Biochemist: The target is octopus profilin: MENPLMILQEILMKTQHVQQAAIVDARSNMVKASSIGFTLDYEALANFQFAFKNPMLIRERGLEYNKMLYTVVRAEPDVVYAKLDKRGIVLVKTNTFIVVATYIEGMYPSVCVEAVERLADYLKFKNK

The starting antibody Fv is: VH: DVQLVESGGGLVQPGGSRKLSCAASGFTFSDYGMHWVRQAPEMGLEWVAYIFLDGGSKYYGDTVKGRFTISRDNPKNTLFLQMTSLRSEDTAMYYCARITLFYGGKGVYESYWGQGTSVTVSS VL: NIMLTQSPSSLAVSAGERVTMSCKSTQSLFDEDYKINLLAWYQQKPGQSPKLLIYWASTRQSGVPDRFTGSGSGTDFTLTINSVQPEDLAVYYCHQYYEYITFGGGTKLEIK

The predicted pose of the binder on its target:
Amino acid sequence: MENPLMILQEILMKTQHVQQAAIVDARSNMVKASSIGFTLDYEALANFQFAFKNPMLIRERGLEYNKMLYTVVRAEPDVVYAKLDKRGIVLVKTNTFIVVATYIEGMYPSVCVEAVERLADYLKFKNK
Amino acid sequence: DVQLVESGGGLVQPGGSRKLSCAASGFTFSDYGMHWVRQAPEMGLEWVAYIFLDGGSKYYGDTVKGRFTISRDNPKNTLFLQMTSLRSEDTAMYYCARITLFYGGKGVYESYWGQGTSVTVSS
Amino acid sequence: NIMLTQSPSSLAVSAGERVTMSCKSTQSLFDEDYKINLLAWYQQKPGQSPKLLIYWASTRQSGVPDRFTGSGSGTDFTLTINSVQPEDLAVYYCHQYYEYITFGGGTKLEIK
Repeated sequence: MENPLMILQEILMKTQHVQQAAIVDARSNMVKASSIGFTLDYEALANFQFAFKNPMLIRERGLEYNKMLYTVVRAEPDVVYAKLDKRGIVLVKTNTFIVVATYIEGMYPSVCVEAVERLADYLKFKNK
Repeated sequence: DVQLVESGGGLVQPGGSRKLSCAASGFTFSDYGMHWVRQAPEMGLEWVAYIFLDGGSKYYGDTVKGRFTISRDNPKNTLFLQMTSLRSEDTAMYYCARITLFYGGKGVYESYWGQGTSVTVSS
Repeated sequence: NIMLTQSPSSLAVSAGERVTMSCKSTQSLFDEDYKINLLAWYQQKPGQSPKLLIYWASTRQSGVPDRFTGSGSGTDFTLTINSVQPEDLAVYYCHQYYEYITFGGGTKLEIK
């Protein structure tokens, strides 16, 4: 991936239905690109990795981010959608990356989800 | 009292199909995810499948993926396991189980099992 | 996938003796968020369905006698029965809920 910040801006942020986003190395948890002010500490990234490992449990437990518990509405080994009131978190895992996006009140969750999945499909097509 | 009663087992030829049922009572069935777990004589306990409380998410063990389908009928308090392409290694006692570690975001540990129904796959 | 290895596969003891059995996981079962180990011990008596004994590695289920003690963390777990009673004749399984569900192969306890 030659310019992860540009890809994040053009595919995700330009939709105006993504509040914050990041591209994370799936193995190291190193943040390759993120929107300004997006807080992804060790505990957040560890919790995201756990959600992919046990989507069954995370469906029952919920997904914690920033001291708030989000309701998980979809969980698969490579996809997690979670929401809390009018905000939400979208996680998609590829072979080499995790794409993270949030949305808030006034944004369309379906547009955010589609944008993240489109970016993830692009990365998978590039063997990433 | 929580009760889980399995039925629908029996003798089946290899390649055949069978649908197991589990009748639930003593709790609000639609509030809980449900499991199938089996026990072959030589292998101990093996997790088979899980279905989320509204039927929306389903998860399977690797050995049954693609051949078994878990489902539920919440108005009738019934859990199902549709088995197809049965093999001799599917011979087991099949248990219906409510295994709950989290409820409403809180850690709870509850485990309730039925008596099981026996499936034998033999020529 | 997470595998659980139990040892020994079987043992026979006299009533009143102390029994220790092991469950080892190929990966840590520690939930960093809730600070608990996602491991449980089940007892299965002949002809019966499994019954939960210990959860979170060391917490006794209500109604389980004090002679049953769970210990360990991460990848290494132990179930101890301090003074075995005749009714403890069973197979004991460990079970993890960290990555879907896996059971150990079981430890069969017989009373001489």

Where do they meet?

Structural biologist: Mainly along the target's helical stretch from Phe50 to Arg61, where hydrophobic Pro55, Met56 and Leu57 precede charged Arg59, Glu60 and Arg61. All structures and binding effects here are predicted from modelled interfaces, not measured. Numbering is sequential along each chain. Antibody residues are marked heavy or light; the rest are the target's.

Biochemist: Call the best design so far the reference. True or false: with heavy Y50K + heavy L101R + light Y100T, predicted binding falls below it.

Structural biologist: True, far below, with no reliable pose. In the reference, heavy Tyr50 and light Tyr100 cover Met56, and heavy Leu101 touches Leu57. Charged or small replacements probably suit that hydrophobic patch poorly.

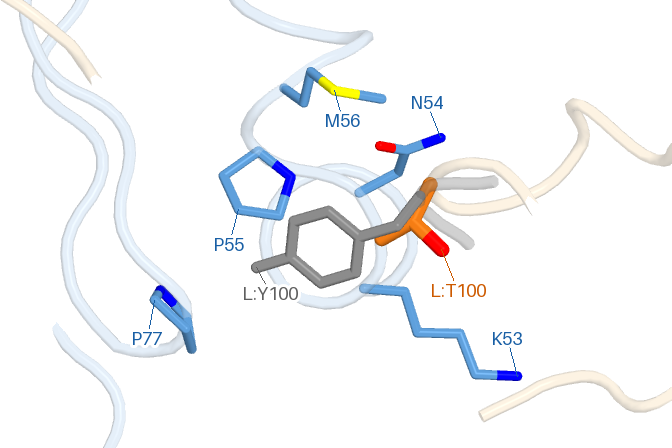
Light Y100T overlaid near Asn54, Pro55 and Met56, with the old side chain gray, the new orange and target residues blue. Throughout, dashed lines are the polar contacts of just the one model drawn; the discussion ignores those that don't recur across predictions.

Biochemist: Is heavy Y59Q + light Y34W + light Y100I a poorer predicted binder?

Structural biologist: Yes, much poorer, and its placement is uncertain. The swaps remove both tyrosines lying against Pro55 and Met56 and enlarge the ring beside Arg61. Isoleucine stays hydrophobic but may not replace a flat ring.

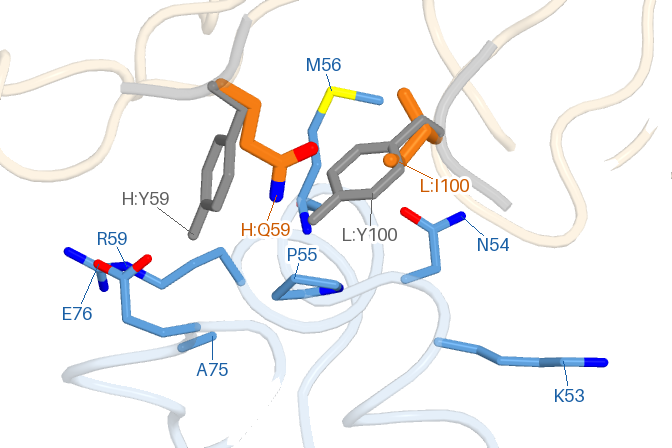
Heavy Y59Q and light Y100I overlaid near Pro55, Met56 and Ala75.

Biochemist: Say whether heavy S57P + heavy F102L + light Y34R raises predicted binding.

Structural biologist: It lowers it sharply, leaving no dependable pose. Proline cannot make heavy Ser57's hydrogen bond to Arg59, leucine removes the ring against Leu57 and Arg61, and light Arg34 could repel Arg61.

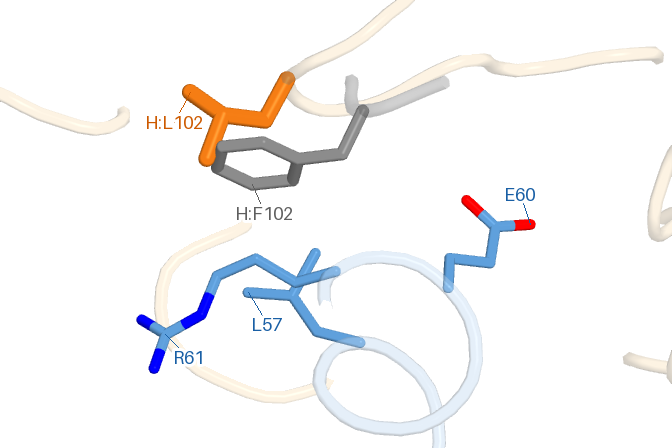
Heavy F102L overlaid near Leu57, Glu60 and Arg61.

Biochemist: How does heavy F102H + light Y100S compare?

Structural biologist: It probably underperforms the reference badly. No convincing complex emerges, but I suspect these smaller, more polar side chains cover Leu57, Pro55 and Met56 less well.

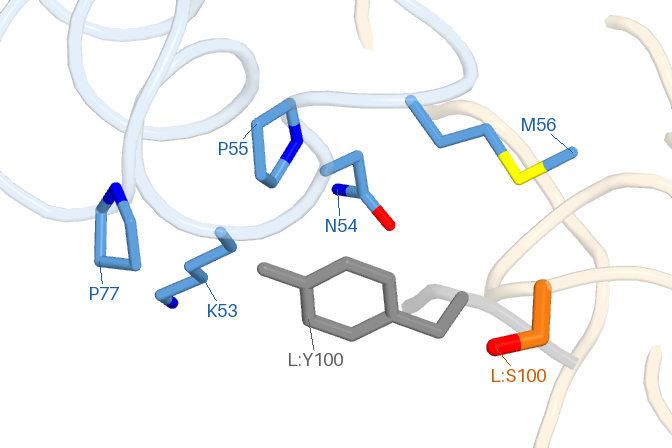
Light Y100S beside Asn54, Pro55 and Met56.

Biochemist: Would heavy G56D + heavy Y59F + heavy I99D make the binder better?

Structural biologist: Probably not; it looks far worse, with no settled pose. Heavy Tyr59 hydrogen-bonds to Ala75's backbone, presumably through the hydroxyl that phenylalanine lacks. But heavy Asp99 could also put negative charge near Glu60. Heavy Gly56 has no lasting contact to lose.

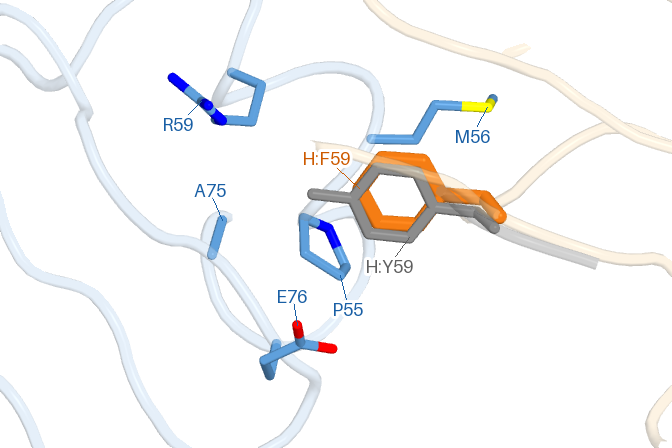
Heavy Y59F overlaid near Pro55, Met56 and Ala75.

Biochemist: True or false: heavy S57N + light Y100K weakens predicted binding.

Structural biologist: True, greatly, and the pose is unreliable. Asparagine might keep the hydrogen bond to Arg59, while lysine trades the ring on Pro55 and Met56 for a charge. Neither swap is isolated.

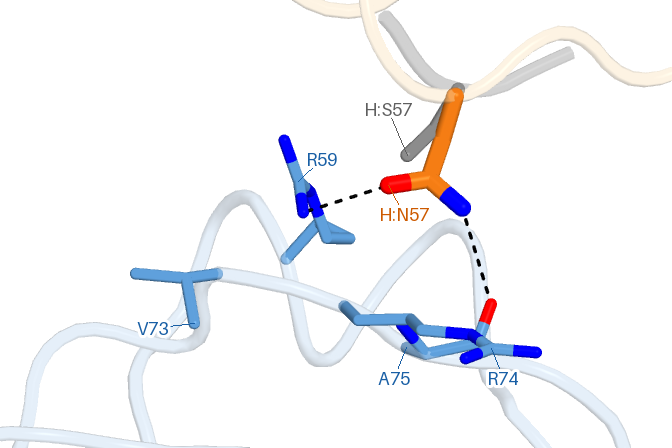
Heavy S57N beside Arg59, Arg74 and Ala75.

Biochemist: Is heavy Y59P + light Y34H + light Y100N expected to bind more poorly?

Structural biologist: Yes, far more poorly, with no trustworthy placement. Pro55 and Met56 again lose both tyrosines, a plausible cause, though the ring against Arg61 also shrinks.

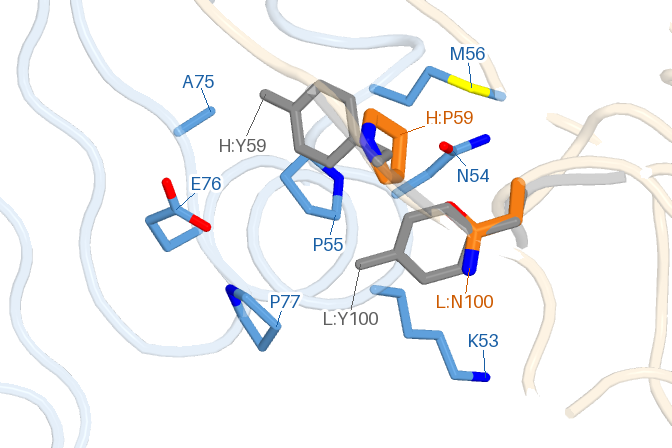
Light Y100N and heavy Y59P overlaid near Pro55, Met56 and Ala75.

Biochemist: Does heavy G104K + light Y98L raise predicted binding?

Structural biologist: It does, and this becomes the reference. Light Leu98 keeps the tyrosine's hydrophobic contact with Phe50 and rests against Asn54, although light residues 97, 98 and 100 lose their backbone hydrogen bonds to Asn54. Heavy Phe102 gains contact with Glu60, and light Leu38 with Leu57, so repacking may help. Heavy 104 makes no steady contact before or after, yet could contribute indirectly.

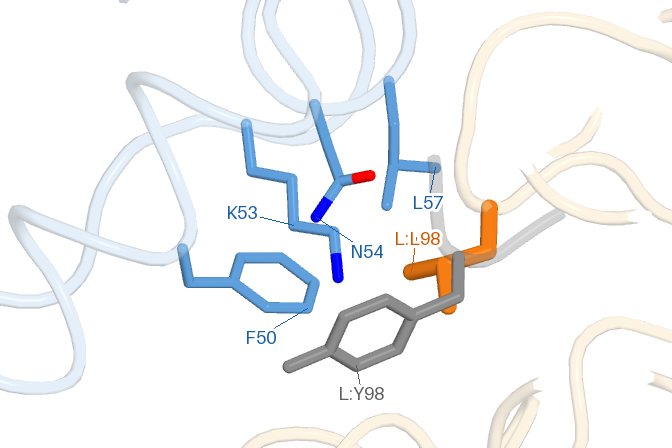
Light Y98L beside Phe50, Asn54 and Leu57.

Biochemist: Evaluate heavy L101Y + heavy F102Y + light Y34F.

Structural biologist: It probably matches the reference, which stays. Heavy Tyr101 adds packing on Leu57 and a backbone hydrogen bond to Glu60, heavy Tyr102 also reaches Phe50, and light Phe34 still meets Arg61. Losses elsewhere, including light Leu38's contact with Leu57, may cancel the gains.

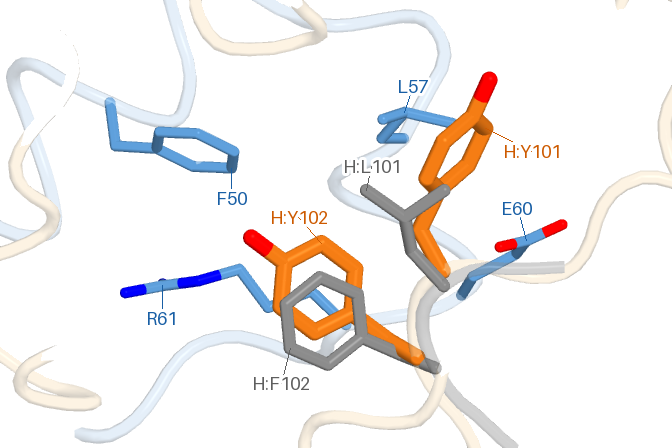
Heavy F102Y and heavy L101Y near Phe50, Leu57, Glu60 and Arg61, with the earlier binder overlaid.

Biochemist: Would heavy F52H + heavy S57D improve it?

Structural biologist: Probably not; it looks unchanged, so the reference stands. Heavy His52 keeps a ring against Arg59 and adds a hydrogen bond. Heavy Asp57 turns serine's hydrogen bond to Arg59 into a salt bridge and bonds to Ala75's backbone, but nearby Glu76 may repel it.

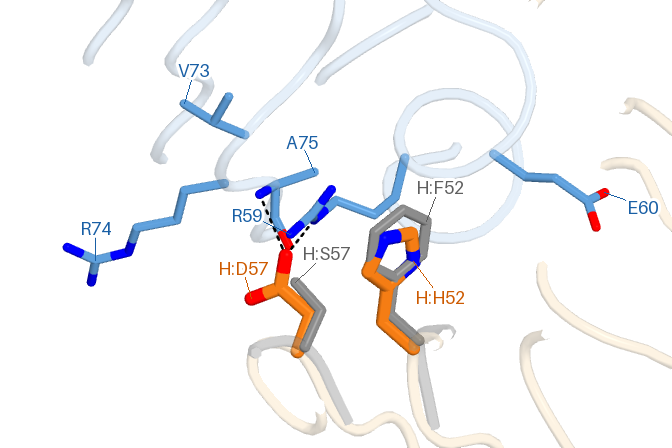
Heavy S57D and heavy F52H beside Arg59, Glu60 and Ala75.

Biochemist: True or false: heavy Y50A + heavy Y59R + light D33G reduces predicted binding.

Structural biologist: True, severely, with no credible pose. Two rings leave Met56, and light Asp33's salt bridge to Arg61 goes. Any relief from removing that acid near Glu43 and Glu64 seems insufficient.

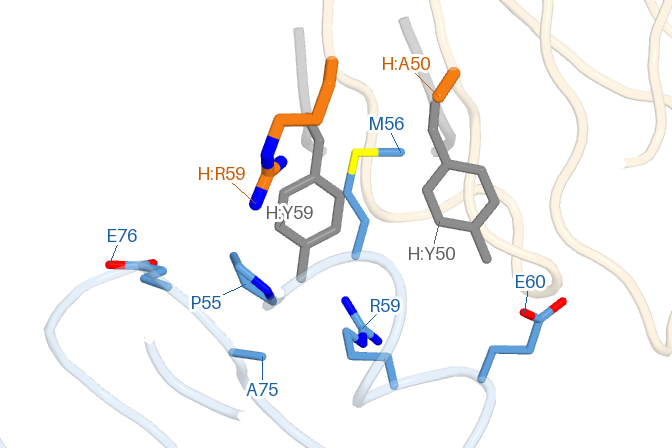
Heavy Y59R and heavy Y50A beside Pro55, Met56 and Glu60.

Biochemist: Is heavy F52L + heavy S57I a poorer binder in the predictions?

Structural biologist: Yes, much poorer, and it cannot be placed with confidence. Arg59 loses both an aromatic neighbour and a hydrogen-bond partner; aliphatic side chains probably offer its charged tip little.

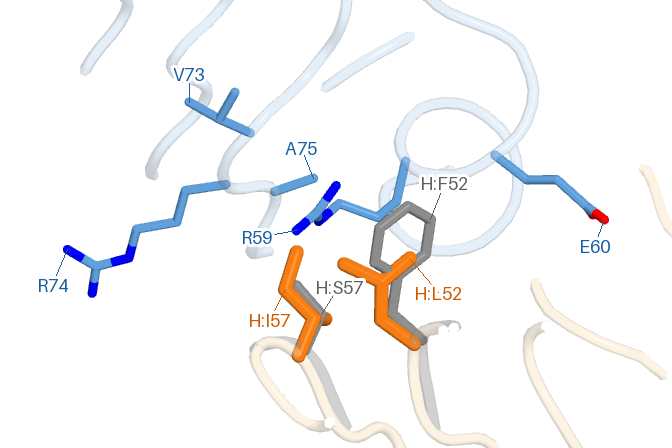
Heavy S57I and heavy F52L overlaid near Arg59, Glu60 and Ala75.

Biochemist: Say whether heavy F52H + heavy S57D + light Y97A raises predicted binding.

Structural biologist: It does, and all three carry forward. The heavy pair engages Arg59 as before. That pair alone is neutral, so light Y97A appears to make the difference in this setting. The contacts don't explain why: tyrosine touches Met56 and hydrogen-bonds to Glu60, whereas alanine only grazes Leu57.

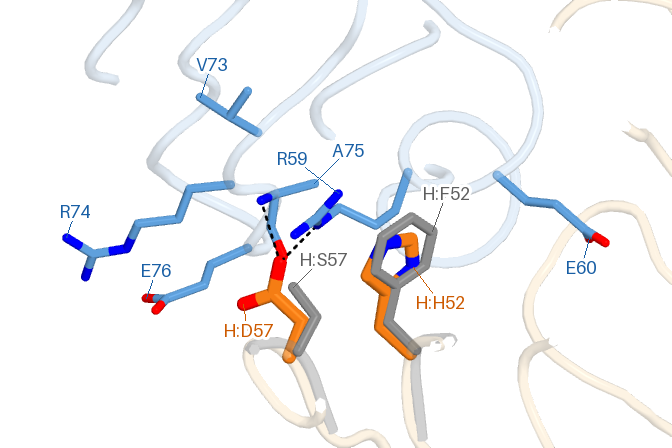
Heavy S57D and heavy F52H beside Arg59, Ala75 and Glu76.

Biochemist: How does heavy H35N + light Y100D fare?

Structural biologist: It probably falls far short of the reference. Heavy 35 loses a marginal touch on Met56. Light Asp100 loses Pro55 and scarcely reaches Met56, likely the larger cost, since a short acid covers hydrophobic surface poorly.

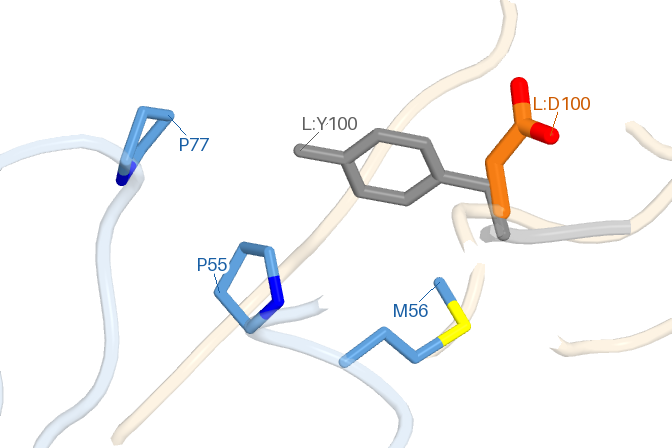
Light Y100D beside Pro55, Met56 and Pro77.

Biochemist: Would heavy G107P + light E32S + light D33F make it better?

Structural biologist: Probably, yes, by a wide margin, making it the reference. Light Phe33 gives up aspartate's salt bridge to Arg61 but still lies against Arg61 and Glu64, removes the like-charge pairing with Glu64 and reaches Leu69. Heavy Tyr50 and heavy His52 gain hydrogen bonds to Glu60, while heavy Leu101 loses one. The other two positions make no steady contact before or after, but may share the credit.

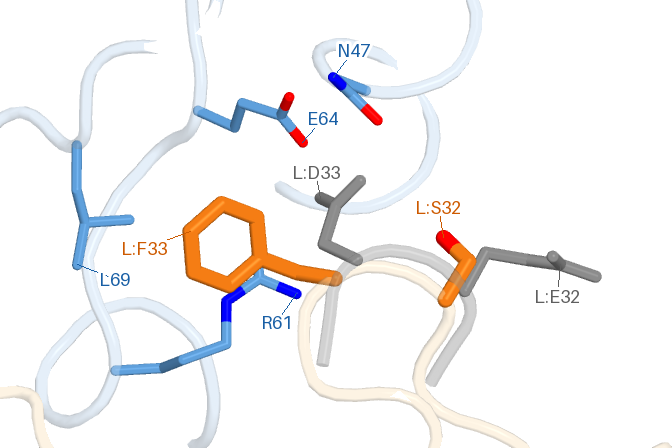
Light D33F and light E32S near Arg61, Glu64 and Leu69.

Biochemist: Which design comes out best overall?

Structural biologist: That one, with a confidently modelled interface and far better predicted binding than the start. It carries heavy F52H + S57D + G104K + G107P and light E32S + D33F + Y97A + Y98L.

Its sequence is: VH: DVQLVESGGGLVQPGGSRKLSCAASGFTFSDYGMHWVRQAPEMGLEWVAYIHLDGGDKYYGDTVKGRFTISRDNPKNTLFLQMTSLRSEDTAMYYCARITLFYKGKPVYESYWGQGTSVTVSS VL: NIMLTQSPSSLAVSAGERVTMSCKSTQSLFDSFYKINLLAWYQQKPGQSPKLLIYWASTRQSGVPDRFTGSGSGTDFTLTINSVQPEDLAVYYCHQALEYITFGGGTKLEIK

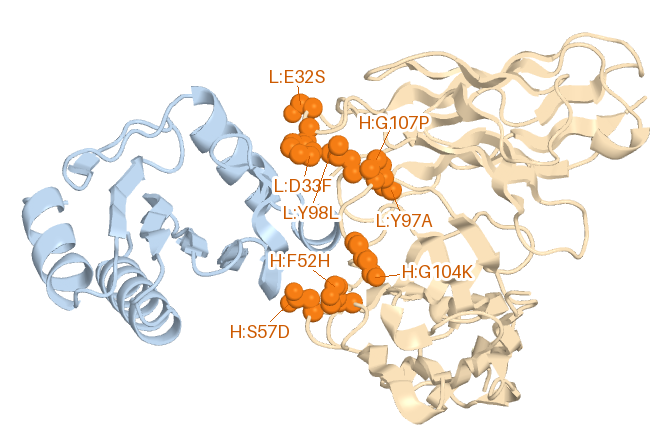
The final complex, with the target pale blue, the binder pale orange and side chains changed from the start as orange spheres.

Biochemist: So what does this target want?

Structural biologist: The predictions favor tyrosines at heavy 50, heavy 59 and light 100 around Met56, phenylalanine or tyrosine at heavy 102 against Leu57 and Arg61, and leucine at light 98 on Phe50. Arg59 suits a ring at heavy 52 with serine or aspartate at heavy 57. Around Arg61, they favor light Asp31's salt bridge, tyrosine or phenylalanine at light 34, and phenylalanine at light 33. Light 97 can be small.

They argue against purely aliphatic partners for Arg59, possibly against an acid beside Glu64, and most consistently against replacing those three tyrosines, though always on evidence from combined swaps.